# Side-chain replacements in a minibinder against an EthD family reductase

Target, an EthD family reductase from Actinomycetota (possibly one domain of it): MDSFKAISCWSAPRPGEVEEFERHYWEVHVPLAAAIPGTVSLTLTRTDEGLEGAPPSYYRVAETVFESREALAAAMRTPQWAALRADAAVMHERFGVTLANGLGTPRPVELSAGG

Starting minibinder, 94 residues: GFETKDLEEGIFMAGKRVFVVPEDAKSARENLEKLIEHVKAGRVPEKGTYIIVVPVPGADVEEVRKVVEEFKEKFEKLIEGVKVALFQDFLKNQ

Computed backbone of the complex, before any changes:
């Protein structure tokens, strides 16, 4: 009930631009994301594979956990957020990538033995 | 890991860089003047510092660029080898 998660999913860059995208992502975008106040964690995933032989639905996924819904709302008013959003627009223009965002409350599930 | 630090409103450090996020040319000038004071106080790394000015969406980018150009020499005198750039120009130079 305390945590609130933002999930950000990027589409794949154009063929031939993956190396340049990854350099930008790690050198520019990620440091800005990491600077957002009120974050508890930031986890980054590159999906190179799809499930059971299918193509992956996303290329780069970021999961950012905030202390609360209110912490995220406060974060959205910071200059760090403004800079991150400015960079997201640049990524769209430069690499042709699209961004899909979802916000929600994570709910842990107790795992049973032999699952 | 990436280190981050708020220096003050509109000015923060992330990784090896200092970000300045002005709303307009007036804010850009004020932010950069304040950043000079942070440099003099030793709150900014002395080597390899890259100062990147990111105007908020909707800002007059060209007016902010003029301010960035005005301040380049001032920072170069304070930190040998410092780079100062508007975000859009930083991205073009890789």
């Amino acid at each position: 009930m305390d945590s609130f998660k933002a999930i950000s999913c990027w589409s794949a860059p154009r063929p031939g631009e993956v190396e340049e995208f990854e350099r930008h992502y790690w050198e520019v975008h990620v440091p800005l994301a990491a600077a957002i106040p009120g974050t508890v964690s930031l986890t980054l995933t590159r999906t190179d594979e799809g499930l059971e032989g299918a193509p992956p639905s996303y290329y780069r996924v970021a999961e950012t956990v905030f202390e609360s819904r209110e912490a995220l709302a406060a974060a959205m008013r910071t200059p760090q957020w403004a800079a991150l959003r400015a960079d997201a627009a640049v990524m769209h223009e430069r690499f042709g990538v699209t961004l899909a965002n979802g916000l929600g409350t994570p709910r842990p599930v107790e795992l049973s033995a032999g699952g | 890991g990436f280190e981050t630090k708020d220096l003050e409103e509109g000015i923060f450090m992330a990784g090896k860089r200092v970000f300045v996020v002005p709303e307009d040319a007036k804010s850009a000038r004020e932010n950069l003047e304040k950043l000079i004071e942070h440099v003099k106080a030793g709150r900014v790394p002395e080597k390899g510092t890259y100062i990147i000015v990111v105007p908020v969406p909707g800002a007059d980018v060209e007016e902010v660029r003029k301010v960035v150009e005005e301040f380049k020499e001032k920072f170069e005198k304070l930190i040998e080898g410092v780079k100062v750039a508007l975000f859009q120009d930083f991205l073009k130079n890789q």

The site lay on target helices spanning R23 to A35 and P79 to R94. In the starting binder, the strand residues T4, F12, F19 and V54 covered a patch formed by target L32, A35, P79, Q80 and A83. F87 and L91, on binder helix 3, met target V28 and V90. Binder D6 hydrogen-bonded to target Q80, and binder R17 to the backbone of target E27.

All structures and outcomes were computed, and none was measured experimentally. Each step was made on, and compared with, the template, meaning the best design up to that point.

## 1. A14P

Computed binding went down with A14P, in binder strand 2. The alanine had only grazed target P31 and A35, yet the variant could not be placed reliably on the target. Proline lacks a backbone amide hydrogen and may have disturbed the strand. The starting design remained the template.

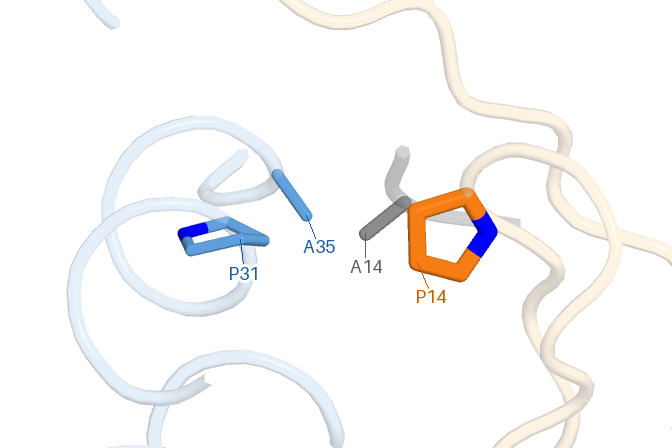
Binder A14P beside target P31 and A35, with the old side chain in gray, the new one in orange and target residues in blue. Dashes in these pictures mark polar contacts in a single prediction; some don't hold up in repeat predictions, and the text doesn't count them.

## 2. F2P/F12Y

The F2P/F12Y variant was expected to be a much weaker binder and was discarded. Binder F2, in a loop, had rested on target V30, P31 and A34, and F12, in strand 2, on target L32, A35, P79 and Q80. No dependable complex emerged afterwards. The tyrosine hydroxyl may have suited this largely nonpolar patch poorly, but the two effects could not be separated.

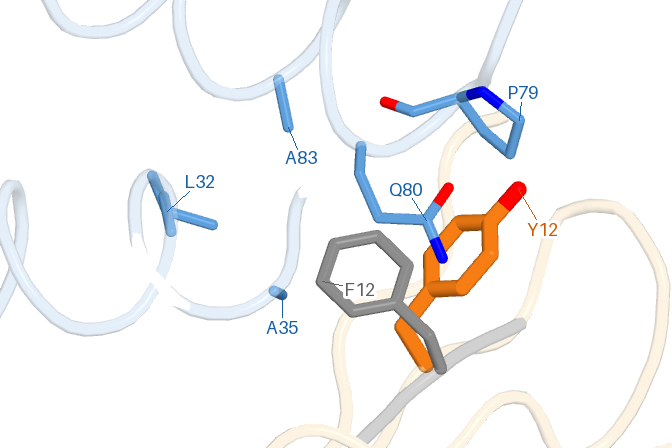
Binder F12Y, laid onto the earlier design's pose, with target L32, A35, P79, Q80 and A83.

## 3. A14V

A14V sent computed binding sharply up and became part of the template. Like alanine, valine only brushed target P31 and A35, and binder F12 lost its contact with target A35, so the contacts did not explain the gain. Valine favors β-strands and may have steadied strand 2, which would also fit the opposite result with proline.

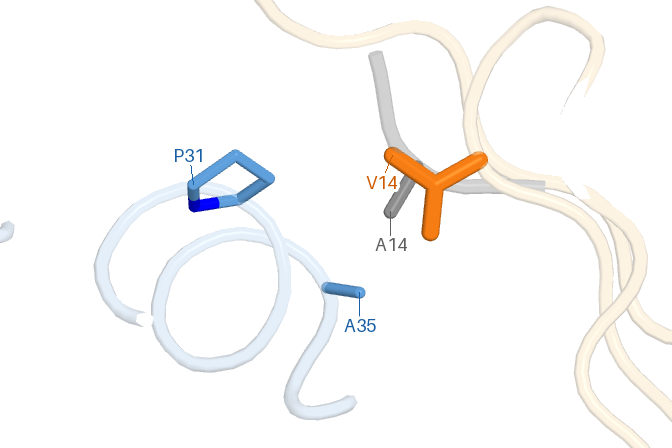
Binder A14V next to target P31 and A35.

## 4. R17V

With R17V, in binder strand 3, computed binding fell steeply, and arginine was retained. It had donated a hydrogen bond to the backbone of target E27, whereas the variant had no well-defined binding position. Valine's short side chain has no donor, so loss of that bond was a plausible cause.

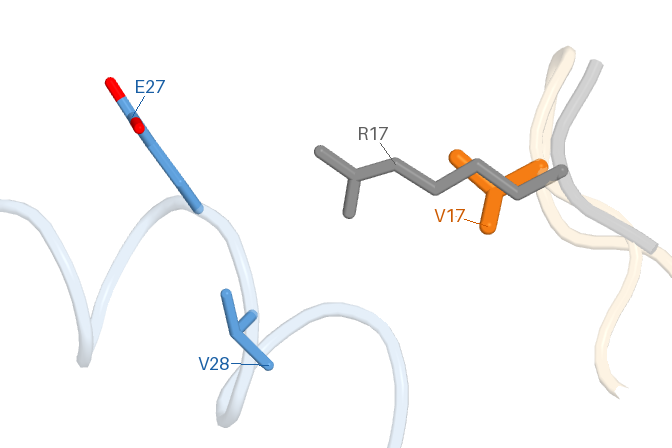
Binder R17V with target E27 and V28.

## 5. L91G

L91G, in binder helix 3, was predicted to give a far weaker binder and was not kept. Leucine had lain against target H24, V28 and V90, and without it the placement of the binder became uncertain. Glycine probably both removed packing surface and loosened the helix.

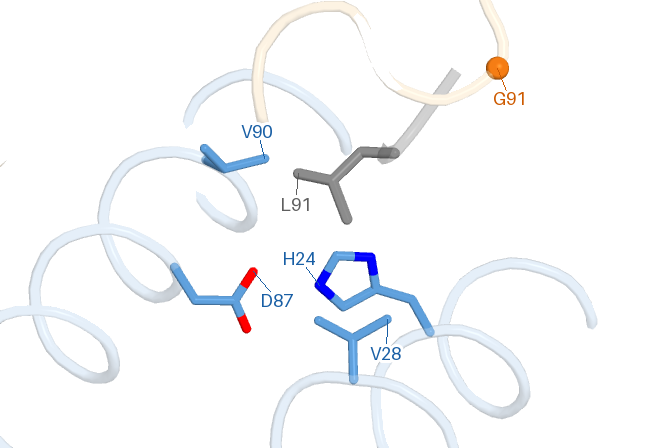
Binder L91G, superimposed on the earlier design's pose, with target H24, V28, D87 and V90.

## 6. F12Q

Computed binding dropped heavily after F12Q, leaving the template unchanged. The binder's ring had bridged target L32, P79, Q80 and A83, and the glutamine variant yielded no reliable complex. A flexible, polar amide was probably a poor substitute for an aromatic ring on this mostly hydrophobic surface.

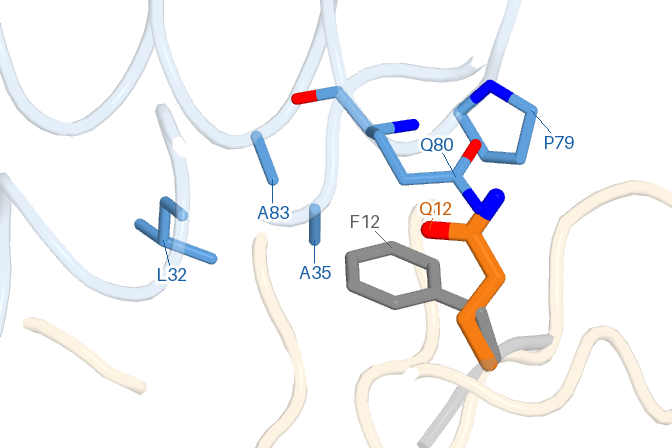
Binder F12Q, laid onto the earlier design's pose, among target L32, A35, P79, Q80 and A83.

## 7. V21L

The loop replacement V21L lowered computed binding greatly and was rejected. Valine had contacted target P79, while leucine reached target A82 and A83 instead. Binder V14 gained packing on target A35, but binder F2, V54 and P57 lost their contacts with target V30, A83 and R85, respectively. The longer side chain may have crowded V54 away from the target and shifted the interface.

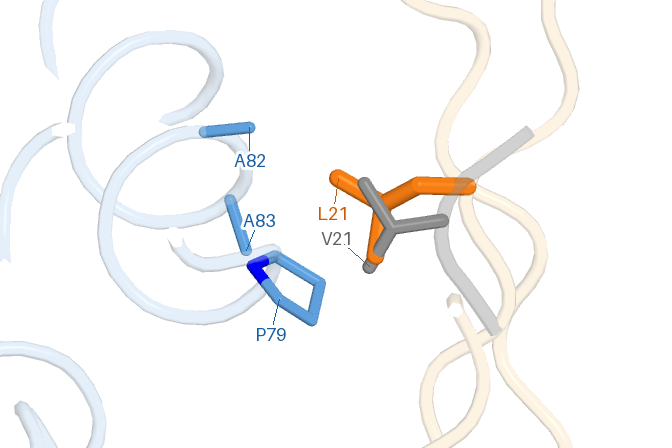
Binder V21L near target P79, A82 and A83.

## 8. L91H

L91H left computed binding essentially unchanged, and the template kept leucine. Histidine gave up packing on target H24, V28 and V90 and lay against target R94. The new contact may have offset those lost, a compensation that glycine could not offer.

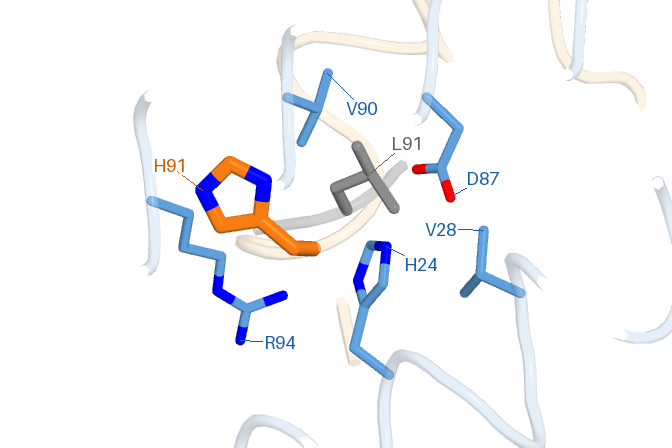
Binder L91H with target H24, V28, D87, V90 and R94.

## 9. T4I/R17K

A much weaker binder was expected from T4I/R17K, and neither replacement was carried forward. In binder strand 1, isoleucine kept threonine's contact with target A35 and added A34. Lysine, however, lost arginine's hydrogen bond and scarcely reached target E27.

Elsewhere, binder F12 traded target P79 and A83 for A35, and binder P57 left target R85. Binder V14 gained packing on target P31, and binder Q94 a hydrogen bond to target E27. The result was consistent with a need for arginine's reach, although T4I could also have contributed.

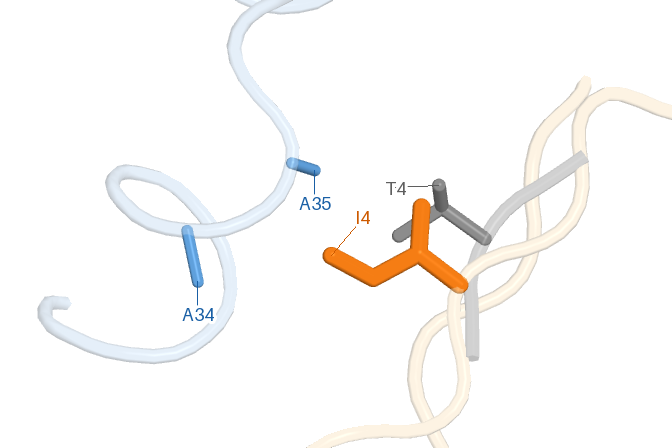
Binder T4I beside target A34 and A35.

## 10. F2E

Computed binding went up with F2E, which joined the template. In the binder's N-terminal loop, phenylalanine had covered target V30, P31 and A34, whereas glutamate made no persistent contact with the target. The ring's packing was apparently dispensable, but the contacts did not account for the improvement.

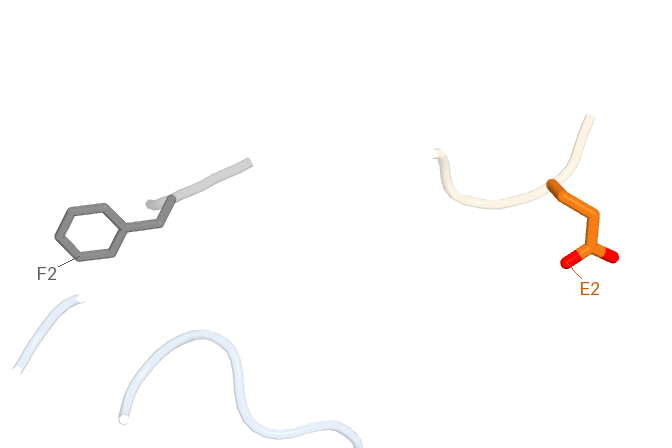
Binder F2E, with the old binder laid onto the new pose and no target residue close enough to be drawn.

## 11. D6S

D6S, in binder strand 1, caused a large fall in computed binding, so aspartate stayed. Its hydrogen bond to target Q80 gave way to a marginal touch. Serine was probably too short to reach the glutamine well, and it lacks the charge that makes aspartate a strong acceptor.

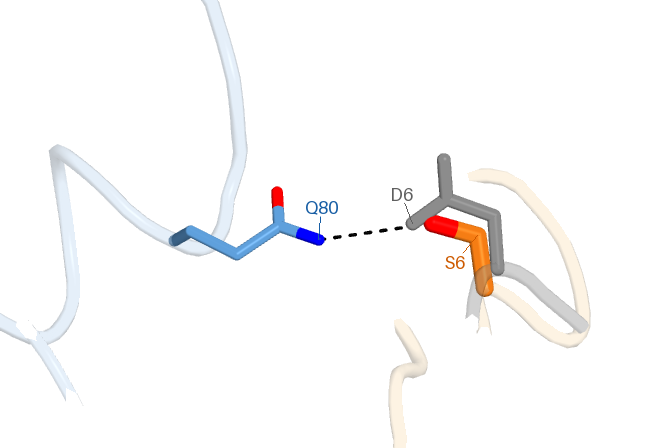
Binder D6S next to target Q80.

## 12. F12L/F90Y

F12L/F90Y was expected to bind far more weakly and was set aside. Binder F12 had sat against target L32, P79, Q80 and A83, while binder F90, in helix 3, had only skimmed target V28. The variant could not be positioned with confidence. Leucine may have lacked the ring's broad, flat surface, though neither replacement was tested alone.

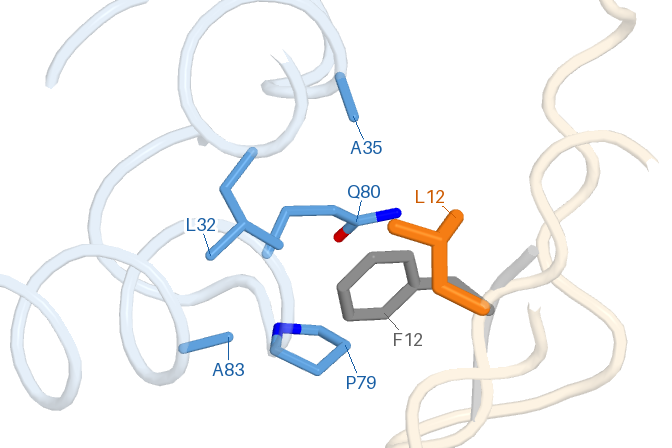
Binder F12L, superimposed on the earlier design's pose, with target L32, A35, P79, Q80 and A83.

## 13. F19Y

F19Y, in binder strand 3, brought computed binding down and was not adopted. Both rings packed against target L32, so no lost contact explained the decline. Placing a hydroxyl near the leucine may have carried a desolvation cost.

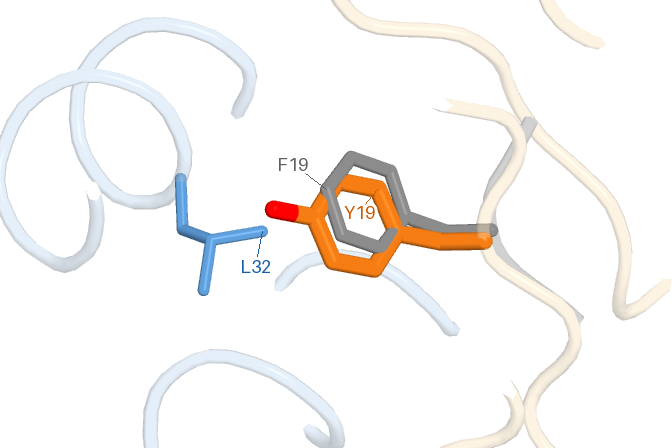
Binder F19Y beside target L32.

## 14. F12Y/V21G

Computed binding went far down with F12Y/V21G, and the template stood. Binder F12 had contacted target L32, P79, Q80 and A83, with binder V21 also resting on P79, but the variant gave no trustworthy complex. Both variants containing F12Y had now fared badly, which cast suspicion on tyrosine without isolating it. Removing the valine side chain could also have been costly.

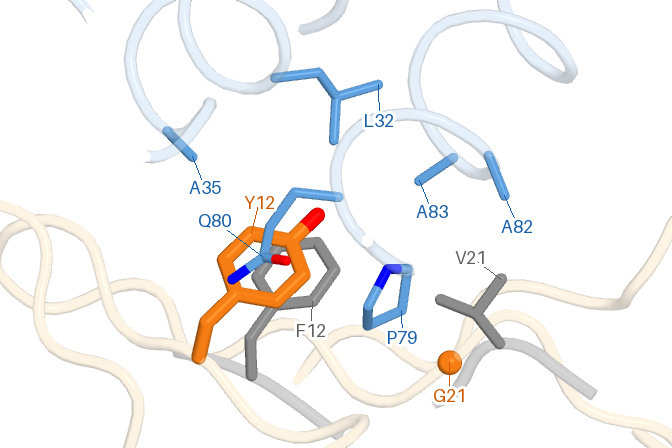
Binder F12Y/V21G with target L32, A35, P79, Q80, A82 and A83.

## 15. G10E/Q94I

The G10E/Q94I variant was expected to be a stronger binder and became the template. At binder loop position 10, glutamate made only glancing contact with target P79, as glycine had. At the binder's C-terminus, glutamine had hardly engaged target E27 and V28. Isoleucine packed against both and against target R23, and its backbone hydrogen-bonded to target R94. These contacts made Q94I the likelier contributor, but its effect was not separated from that of G10E.

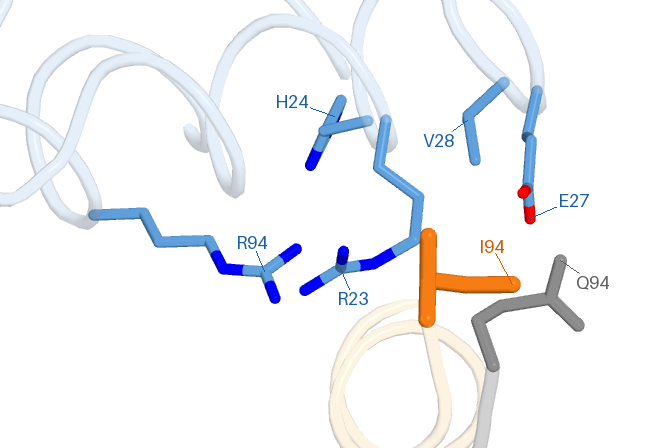
Binder Q94I among target R23, H24, E27, V28 and R94.

## 16. F19Y

Repeated on the updated template, F19Y drove computed binding sharply down, and phenylalanine was kept. Contact with target L32 again persisted. The result strengthened the inference that a hydroxyl was unwelcome here, although the contacts did not show why the penalty was larger.

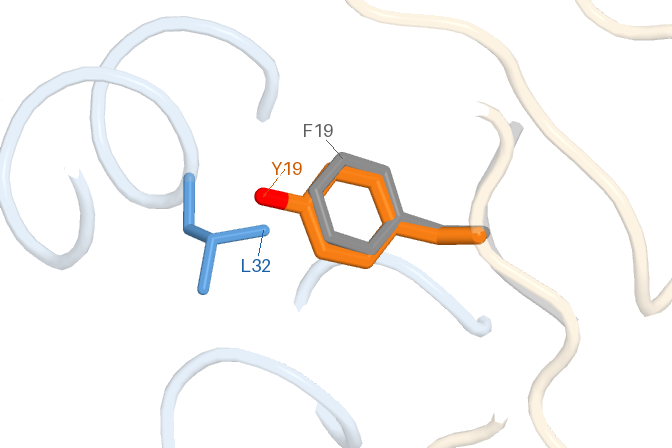
Binder F19Y with target L32.

## 17. E2R

E2R was predicted to make a weaker binder, so glutamate remained. Arginine lay against target A34, where glutamate had held no steady contact. Glutamate had thus outperformed two residues that touched the target, perhaps because this binder loop benefited from a negative charge or from staying in solvent.

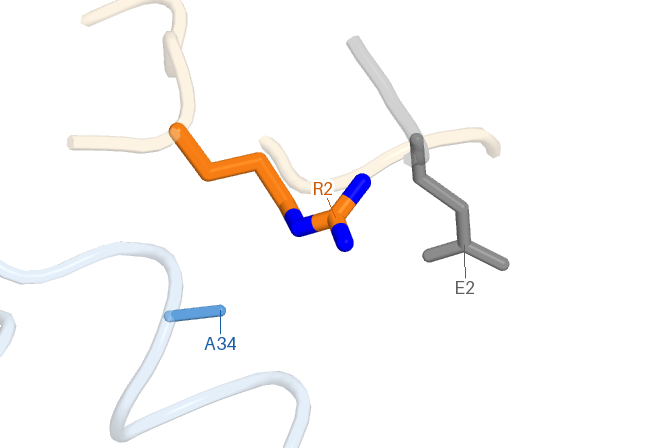
Binder E2R near target A34, with the old binder laid onto the new pose.

## 18. L91V

Computed binding rose with L91V, and the replacement was kept. Valine preserved packing on target H24 and V90, gave up target V28, and formed a backbone hydrogen bond to target R94. Along the same helix, binder F87 gained contact with target L32, and binder F90 with target V28. The smaller side chain may have let helix 3 settle closer while retaining packing that glycine could not supply.

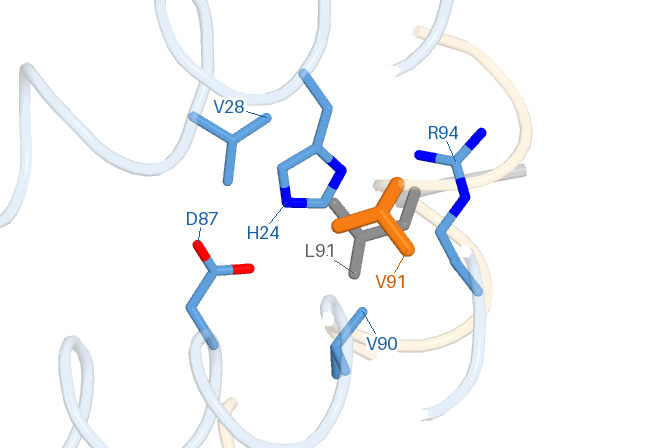
Binder L91V with target H24, V28, D87, V90 and R94.

## The final design

The best design carried F2E/G10E/A14V/L91V/Q94I. It was expected to be a much stronger binder than the starting design, and its interface was predicted with confidence.

Final sequence: GEETKDLEEEIFMVGKRVFVVPEDAKSARENLEKLIEHVKAGRVPEKGTYIIVVPVPGADVEEVRKVVEEFKEKFEKLIEGVKVALFQDFVKNI

In this model, the backbone hydrogen bond of binder I94 went to target R23, while target R94 bonded to the backbone of binder V91. Binder P57 rested on target R85 and A86, and binder Q88 on target V90.

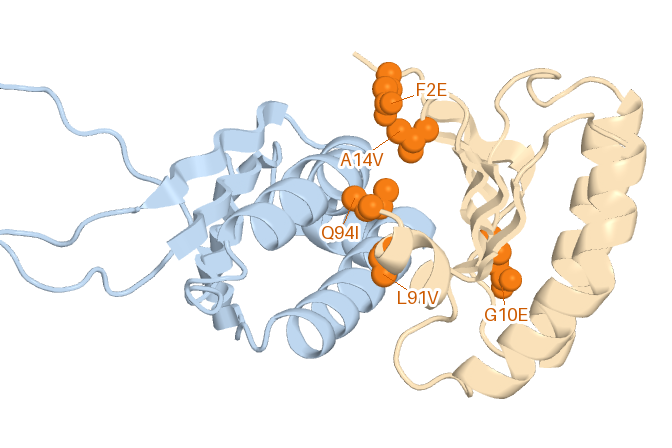
The whole final complex, with the target in pale blue, the binder in pale orange and side chains that differ from the start as orange spheres.

## What the target wants from a binder

The predictions favored a hydrophobic sheet face supported by polar anchors. Phenylalanine was preferred at binder position 12, across target L32, P79, Q80 and A83, and at position 19, against target L32. The anchors were binder D6, bonded to target Q80, and binder R17, reaching the backbone of target E27.

Compact valines were favored at binder position 14 in the strand, position 21 against target P79, and position 91 against target H24 and V90. Binder position 2 did best as a glutamate free of the target. Isoleucine at binder position 94 extended the interface over target R23, E27 and V28, although it was assessed only together with G10E. Binder V54, P57, F87 and Q88 also supplied packing but were never varied.

The predictions argued against glutamine at binder position 12, a hydroxyl on the ring at 19, shortened anchors at 6 and 17, proline at 14, leucine at 21, glycine at 91 and arginine in place of glutamate at 2. Added contact alone did not reliably raise computed binding.